# Design review: an antibody Fv against a DUF1874 protein

The target is a bacterial DUF1874 domain-containing protein.

Target sequence: MKLGLLNTSICTACGTFKLEDLTIEEAKKIAKENKNNLLSAIGHDSTAEIMSEILEVPVEVNRIQFVQEAGQAALVFKILGRPKEGQILDKKAVEEIGYKFQLLGRLD

Starting Fv, numbered sequentially along each chain: VH: QVQLVQSGAEVKKPGASVKVSCKASGYSSKVYALHWVRQAPGQGLEWMGYIFIRQNFAKYNEKFKGKATMTSDTSASTAYMELSSLRSDDTAVYYCARLPMKADDGTAYWGQGTTVTVSS VL: DIVMTQSPSTLSASVGDRVTITCKASQSISNYLAWYQQKPGKAPKLLISDASSLQSGVPSRFSGSGSGTEFTLTISSLQPDDFATYFCQQYNSPNLTFGQGTKLEIK

Co-folded model of the target and the binder:
């Protein structure tokens, strides 16, 4: 089963979902243990680079319309604010703004 | 490498309950659906439902609602299934398993099974 | 629920025979079908996923075909190790269902 990689917590279909926060350490473990079984839906180069640095696994840019299946989980990267005007979005900027990872499970 | 190790055989009287455990190795097994399947003696396989161990979030086959309760302990990497108000027709081998699902790359892993015998 | 109906329920055959087991779905399941082999006292073993994709380590005499509502498992030349019970499983729906099984016995 492929683990989804998302940059937004979205219910992609009608169903029952559970969203919960992860520690960064938990997110790293999940990503590393599934590094050969990831399905990225990250559409921007900068986001994929930032996630790759934080998770310590390669995150591909993949401009797809992700539809989460029942029984599938997704790892969600969430930036907790807006960049300052003119700020280059890199890992340092994201650490200053704040970020978290979440686990999104779909039951049905 | 997903490995599923189940608790040992149980003998119970009608009206009792039983709790079967399934320890999953590999962190990835905690974020994927872990299924429960039963097989009565000489019979086929019957899907009971699945659980996400990490989220303690379970889906049931309607046939087994009220009979089965699925829970998990993330720190122990363990899923549980409790069967209540046991009857003789609950006698079966109960498996935990990772089974193919739509977003799956076509893998399956089965526990060794737990025999539950319900007799007077 | 999607009902999976296997035929035959029991099949008697000899070593070297070609056998075919059929699984019918009550509605289209596309190609979301798995085949399992089960021997007495053992958990099922996955043979085929996605109707026709042979699992690693499974002998090439096993093959699967079909889509939609009708699927077949074929063993091209039976070996002694192939006498077992076979099940299909659909996963088009998250409410998984199995066929009732086909027992393959030595003649």
């Amino acid at each position: 089963m492929k683990l989804g990689l998302l940059n937004t917590s979205i219910c992609t279909a009608c169903g029952t979902f559970k969203l919960e926060d992860l520690t960064i350490e938990e997110a790293k473990k999940i990503a590393k243990e599934n590094k050969n079984n990831l399905l990225s839906a990250i559409g921007h180069d900068s986001t994929a680079e930032i996630m790759s640095e934080i998770l310590e696994v390669p995150v591909e840019v993949n401009r797809i319309q992700f539809v989460q299946e029942a029984g599938q989980a997704a790892l969600v990267f969430k930036i907790l604010g807006r960049p300052k005007e003119g700020q280059i979005l890199d890992k340092k900027a994201v650490e200053e703004i704040g970020y978290k990872f979440q686990l999104l499970g779909r039951l049905d | 490498q997903v490995q599923l190790v189940q608790s040992g055989a149980e003998v119970k009287k009608p009206g009792a309950s039983v709790k079967v455990s399934c320890k999953a190795s590999g962190y990835s097994s905690k974020v994927y659906a872990l299924h429960w399947v039963r097989q009565a003696p000489g019979q086929g396989l019957e899907w009971m439902g699945y659980i996400f161990i990490r989220q303690n979030f379970a889906k049931y086959n309607e046939k087994f609602k009220g009979k089965a309760t699925m829970t998990s302990d993330t720190s122990a990497s363990t899923a549980y299934m409790e069967l209540s108000s046991l009857r003789s027709d609950d006698t079966a081998v109960y498996y935990c398993a990772r089974l193919p699902m739509k977003a799956d790359d076509g893998t399956a892993y089965w526990g060794q099974g737990t025999t539950v015998t319900v007799s007077s | 629920d999607i009902v999976m109906t296997q035929s035959p329920s029991t099949l008697s055959a000899s070593v070297g025979d070609r056998v075919t087991i059929t699984c019918k779905a009550s509605q289209s399941i596309s190609n979301y079908l798995a085949w399992y082999q089960q021997k007495p006292g053992k958990a099922p073993k996955l043979l085929i996923s996605d109707a026709s994709s042979l699992q690693s380590g499974v002998p090439s005499r096993f093959s699967g075909s079909g889509s939609g509502t009708e699927f077949t498992l074929t063993i091209s030349s039976l070996q002694p190790d192939d006498f077992a019970t076979y099940f299909c499983q659909q996963y088009n729906s998250p409410n998984l269902t199995f066929g009732q099984g086909t027992k393959l016995e030595i003649k």

All structures and binding outcomes here are computed predictions, not laboratory measurements.

## Round 1

Heavy-chain Tyr32 to Asn and Phe52 to Leu make the modelled interaction much weaker than in the starting design, which remains the reference. In CDR-H1, Asn32 still hydrogen-bonds to the backbone of target Met1, but loses tyrosine's packing and its bond to target Asn34. In CDR-H2, Leu52 loses target Arg106. Either smaller side chain could be responsible.

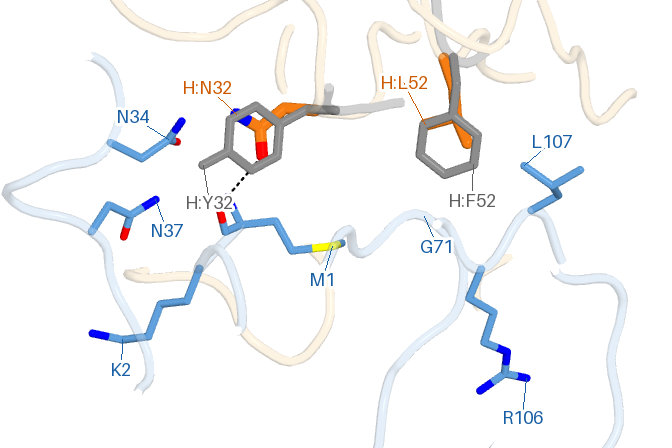
Heavy-chain Tyr32 to Asn and Phe52 to Leu, with old side chains gray, new ones orange, and target residues including Met1, Asn34 and Arg106 blue. The close-ups each come from a single predicted structure, whose polar contacts are dashed; the text follows the consensus of the predictions, so the two can differ.

## Round 2

Heavy-chain Gln55 to Lys and Phe57 to Leu are predicted to impair binding severely. In the reference, Gln55 hydrogen-bonds to the backbones of target strand residues Lys18 and Leu103, while Phe57 lies against target Thr16, Phe17, Lys18 and Leu107. The variant cannot be placed reliably, so its contacts are unknown.

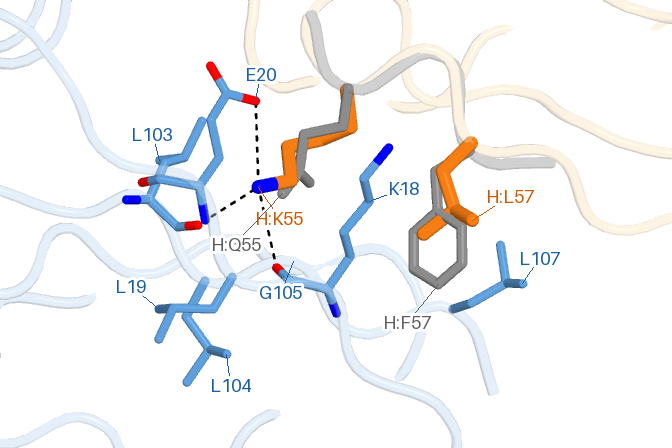
Heavy-chain Gln55 to Lys and Phe57 to Leu, with target Lys18, Leu103 and Leu107.

## Round 3

With heavy-chain Tyr50 to Trp and Phe52 to Arg, the design greatly underperforms in silico. Both original CDR-H2 rings contact target Gly71 and Leu107, and Tyr50 hydrogen-bonds to both backbones. Tryptophan lacks that hydroxyl, a possible cause, but the new complex is too uncertain to interpret.

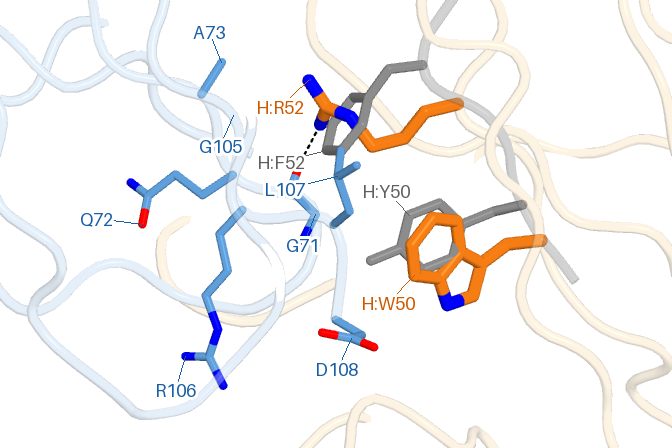
Heavy-chain Tyr50 to Trp and Phe52 to Arg, with target Gly71, Arg106 and Leu107.

## Round 4

Heavy-chain Ser28 to Tyr and Ala103 to Ser weaken the modelled interaction. Position 28 loses its backbone hydrogen bond to target Glu33, and the new ring only grazes that helix. In CDR-H3, Ser103 keeps the backbone bond to target Lys2 but gives up alanine's packing against target Glu69 and Gln72. Heavy-chain Tyr50 also loses target Gly71, so the cost may be spread across the interface.

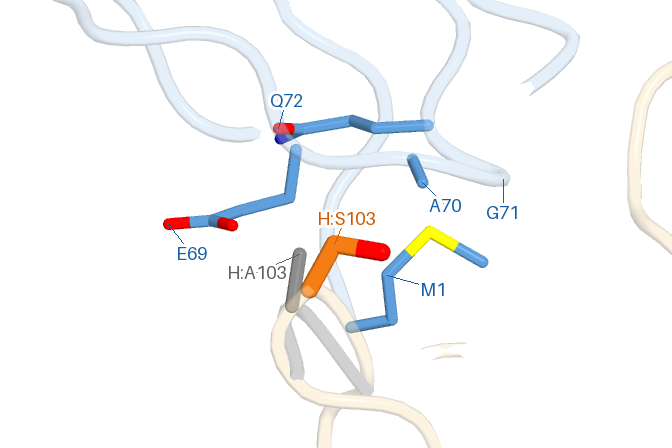
Heavy-chain Ala103 to Ser, with target Glu69 and Gln72.

## Round 5

Heavy-chain Phe52 to Gln leaves predicted binding about the same and is not adopted. The ring's packing against target Gly71, Arg106 and Leu107 disappears, while heavy-chain Tyr32 gains a hydrogen bond to target Asn37. The ring appears dispensable, although that new bond may offset its loss.

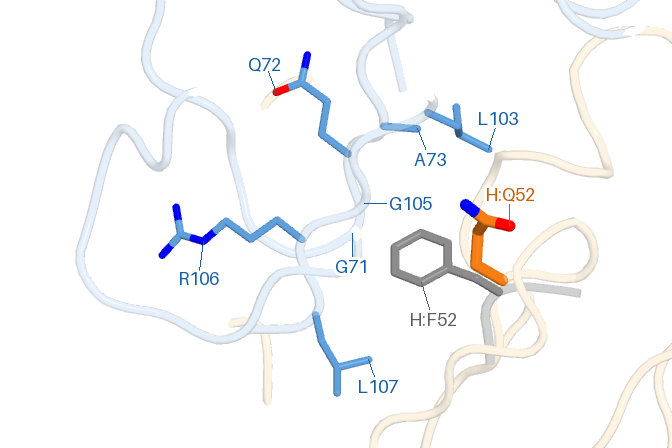
Heavy-chain Phe52 to Gln, with target Gly71, Arg106 and Leu107.

## Round 6

Heavy-chain Phe57 to Met and light-chain Asn31 to Lys are predicted to improve binding, and both enter the reference. Met57 keeps target Lys18 and Leu107 and exchanges target Thr16 and Phe17 for Gly105, perhaps because a flexible chain fits these strands more closely. Light-chain position 31, in CDR-L1, makes no lasting contact before or after, but the two contributions cannot be separated.

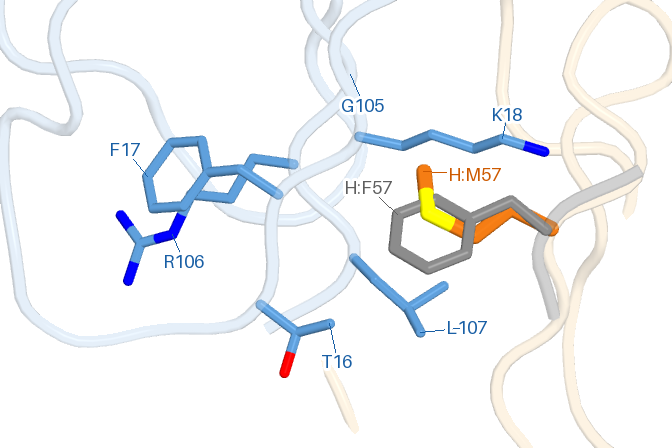
Heavy-chain Phe57 to Met, with target Lys18, Gly105 and Leu107.

## Round 7

After heavy-chain Tyr50 to Gln, the modelled interaction gets much weaker. Glutamine retains the packing and hydrogen bond at target Leu107 but loses both at target Gly71. This single substitution suggests that tyrosine's reach and rigid ring are needed to bridge the two target loops.

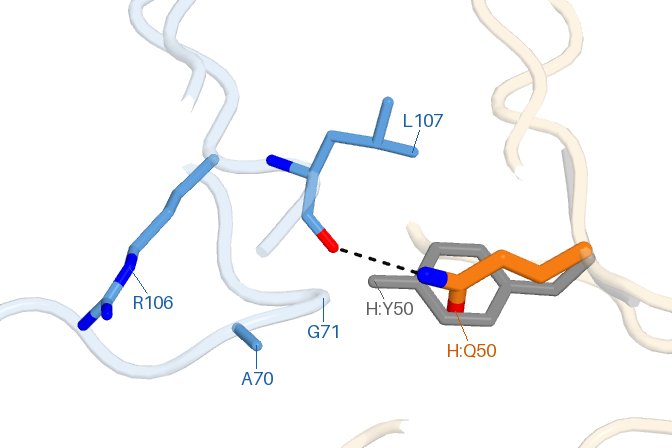
Heavy-chain Tyr50 to Gln, with target Gly71 and Leu107.

## Round 8

Heavy-chain Ala33 to Pro outperforms the reference in silico and is carried forward. Alanine only brushes target Gly71, whereas proline rests against it. Glycine has no side chain, so a compact ring can approach its backbone closely. Proline may also stiffen CDR-H1.

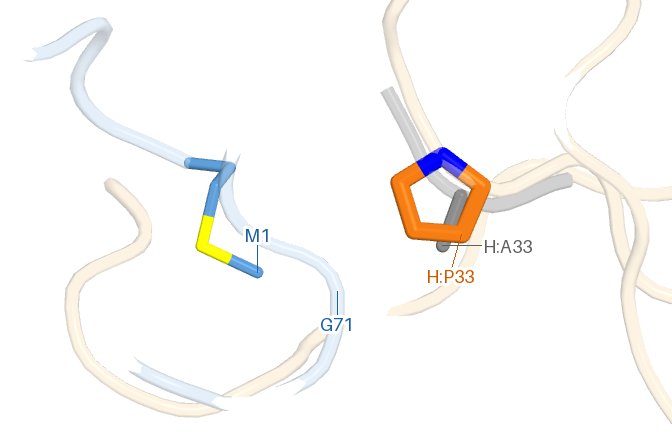
Heavy-chain Ala33 to Pro, with target Met1 and Gly71.

## Round 9

Heavy-chain Arg54 to Tyr makes little difference to predicted binding, so arginine stays. Salt bridges to target Glu20 and Glu26 give way to a hydrogen bond with Glu26 and added packing against target Leu22 and Ile30. This mixed acidic and hydrophobic patch seems to accept either chemistry.

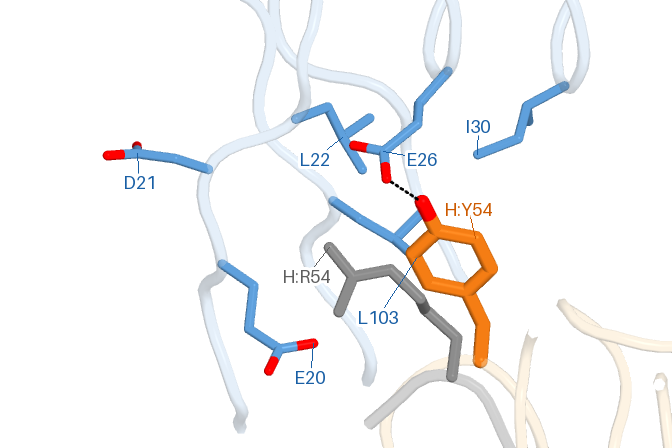
Heavy-chain Arg54 to Tyr, with target Glu20, Leu22, Glu26 and Ile30.

## Round 10

Heavy-chain Tyr27 to Gln and Ser28 to Gln roughly match the reference in silico, and neither is kept. Gln27 leans on target Glu33 as tyrosine does, and position 28 still only skims target Glu33 and Asn34. This stretch of CDR-H1 looks fairly tolerant.

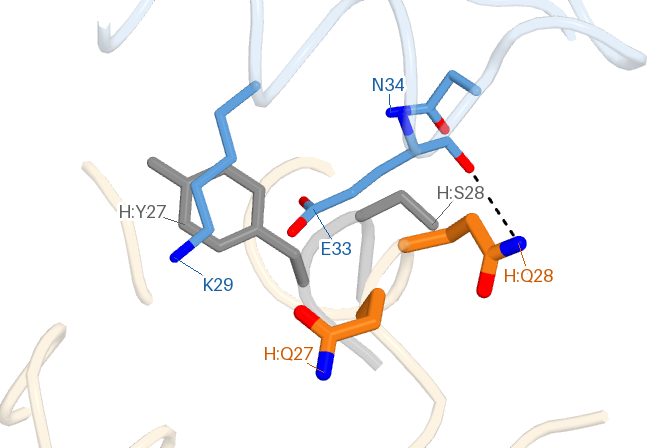
Heavy-chain Tyr27 to Gln and Ser28 to Gln, with the old binder overlaid on the new pose beside target Lys29, Glu33 and Asn34.

## Round 11

Heavy-chain Arg54 to Asn and Lys59 to Met are predicted to impair binding. Asn54 keeps target Leu103 but loses both salt bridges, without the extra packing that tyrosine supplies. Met59 retains target Leu107 and adds contact with target Asp108. The uncompensated loss at position 54 is a plausible cause, though removing lysine's charge near Asp108 could also matter.

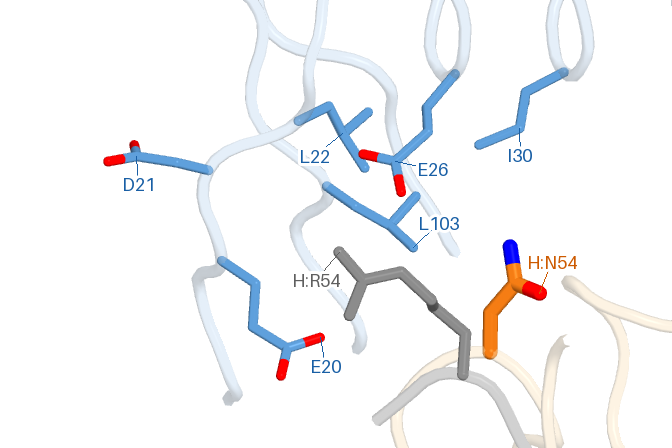
Heavy-chain Arg54 to Asn, with target Glu20, Glu26 and Leu103.

## Round 12

Heavy-chain Tyr50 to Ser and Gln55 to Asn sharply weaken the modelled interaction. Serine loses the hydrogen bonds to target Gly71 and Leu107. Asn55, one methylene shorter than glutamine, keeps its main-chain bond to target Lys18, but its side chain bonds to target Glu20 instead of the strand backbones. Both positions appear to need reach.

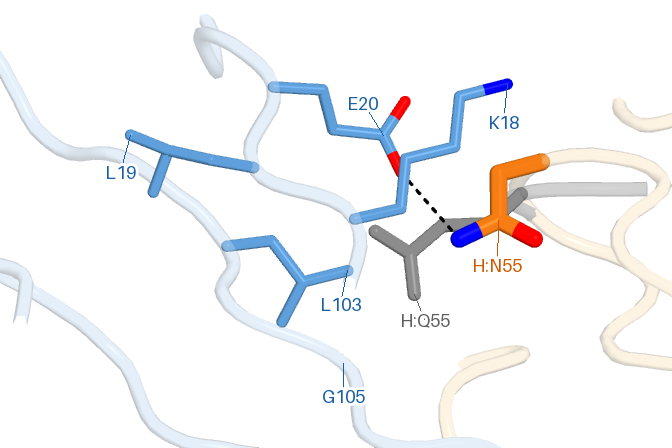
Heavy-chain Gln55 to Asn, with target Lys18, Glu20 and Leu103.

## Round 13

A design with heavy-chain Ser28 to Gln and Gln55 to Asp underperforms by a wide margin in silico. Asp55 loses glutamine's side-chain bonds to the backbones of target Lys18 and Leu103 and puts a negative charge beside target Glu20. Gln28 remains peripheral and is tolerated in round 10, making aspartate the likelier cause.

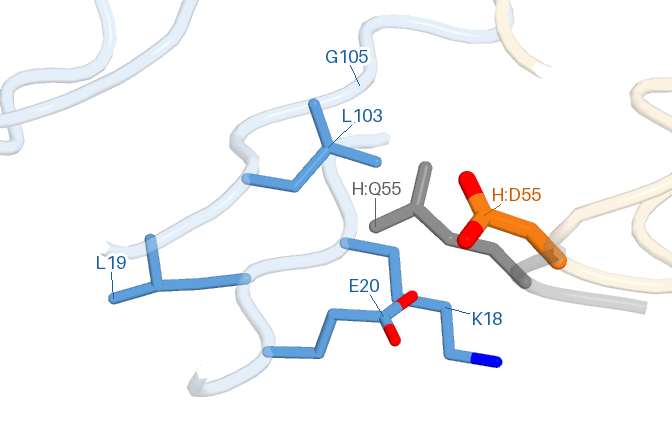
Heavy-chain Gln55 to Asp, with target Lys18, Glu20 and Leu103.

## Round 14

With heavy-chain Arg54 to Phe and Met101 to Leu, predicted binding holds about level and the reference stands. Phe54 trades the salt bridges for packing against target Leu22 and Glu26, much as tyrosine does. In CDR-H3, Leu101 keeps target Met1 but loses target Gly71.

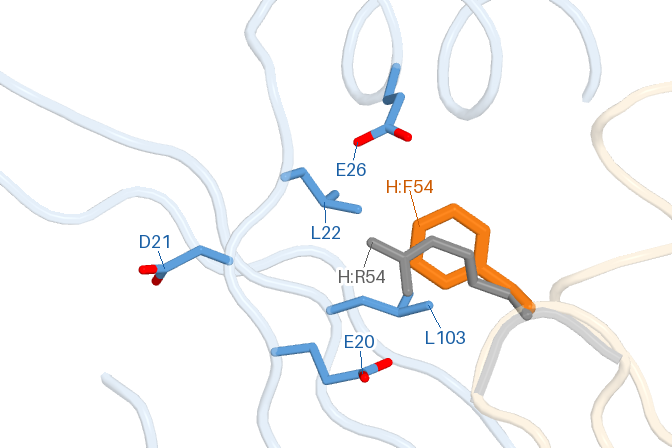
Heavy-chain Arg54 to Phe, with target Leu22, Glu26 and Leu103.

## Round 15

Heavy-chain Gln55 to Arg and Ala103 to Asp are predicted to impair binding greatly. No dependable arrangement emerges, so explanations are tentative. Arginine replaces the amide that bonds to the target strands, and aspartate brings negative charge to a position that contacts target Glu69 in the reference.

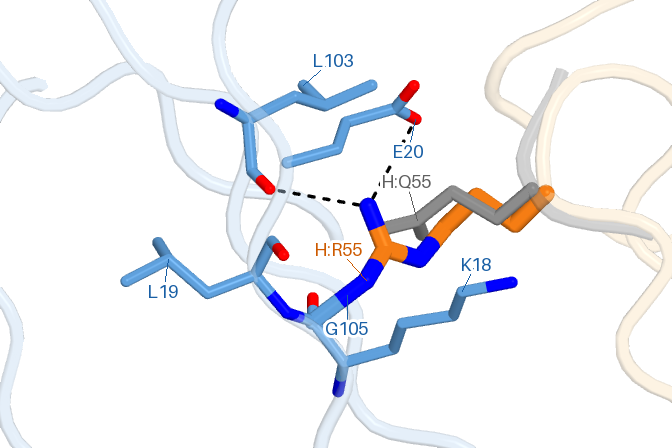
Heavy-chain Gln55 to Arg, with target Lys18, Glu20 and Leu103.

## Round 16

Heavy-chain Lys30 to Ile and Asp104 to Ser strengthen the modelled interaction, and both are kept. Position 30 has no persistent target contact in either form. Ser104 stays against target Met1 but loses aspartate's hydrogen bond to its backbone. Heavy-chain Tyr32 also loses its bond there, while heavy-chain Arg54 gains packing against target Glu26. These contacts do not clearly explain the gain.

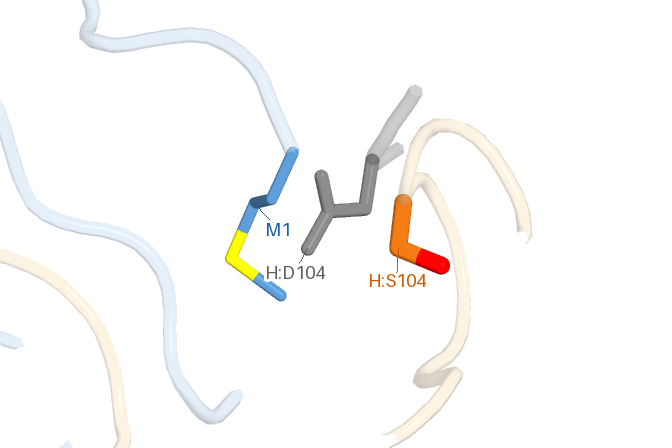
Heavy-chain Asp104 to Ser, with target Met1.

## Final design and what the predictions favor

Best design overall: VH: QVQLVQSGAEVKKPGASVKVSCKASGYSSIVYPLHWVRQAPGQGLEWMGYIFIRQNMAKYNEKFKGKATMTSDTSASTAYMELSSLRSDDTAVYYCARLPMKASDGTAYWGQGTTVTVSS VL: DIVMTQSPSTLSASVGDRVTITCKASQSISKYLAWYQQKPGKAPKLLISDASSLQSGVPSRFSGSGSGTEFTLTISSLQPDDFATYFCQQYNSPNLTFGQGTKLEIK

It carries heavy-chain Lys30 to Ile, Ala33 to Pro, Phe57 to Met and Asp104 to Ser, plus light-chain Asn31 to Lys. It far outperforms the starting design in silico, with a confidently modelled interface.

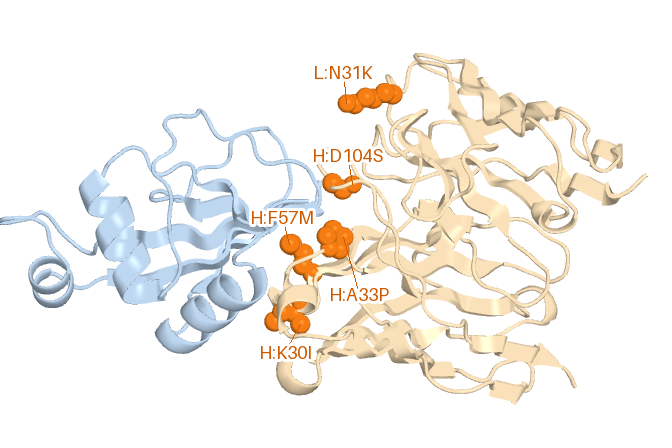
The final complex, with the target pale blue, the binder pale orange, and side chains that differ from the start as orange spheres.

Above all, the predictions favor heavy-chain side chains that hydrogen-bond to the target's backbone. Tyr50 bridges target Gly71 and Leu107, and Gln55 links target Lys18 and Leu103. Every design replacing either fares much worse, although Gln55 is never changed alone.

Around these, the predictions favor heavy-chain Pro33 against target Gly71 and, on evidence from paired substitutions only, heavy-chain Tyr32, Met57 and Ser104. Heavy-chain position 54 suits a large side chain, either arginine for the target's glutamates or an aromatic ring for the adjoining hydrophobic surface. Heavy-chain positions 27, 28 and 52 tolerate glutamine.

The modelled results argue against shortening heavy-chain Tyr50 or Gln55, placing either charge at position 55, or giving up the salt bridges at 54 without replacement packing. Polar replacements for heavy-chain Ala103 also deserve caution, since both occur in pairs predicted to impair binding.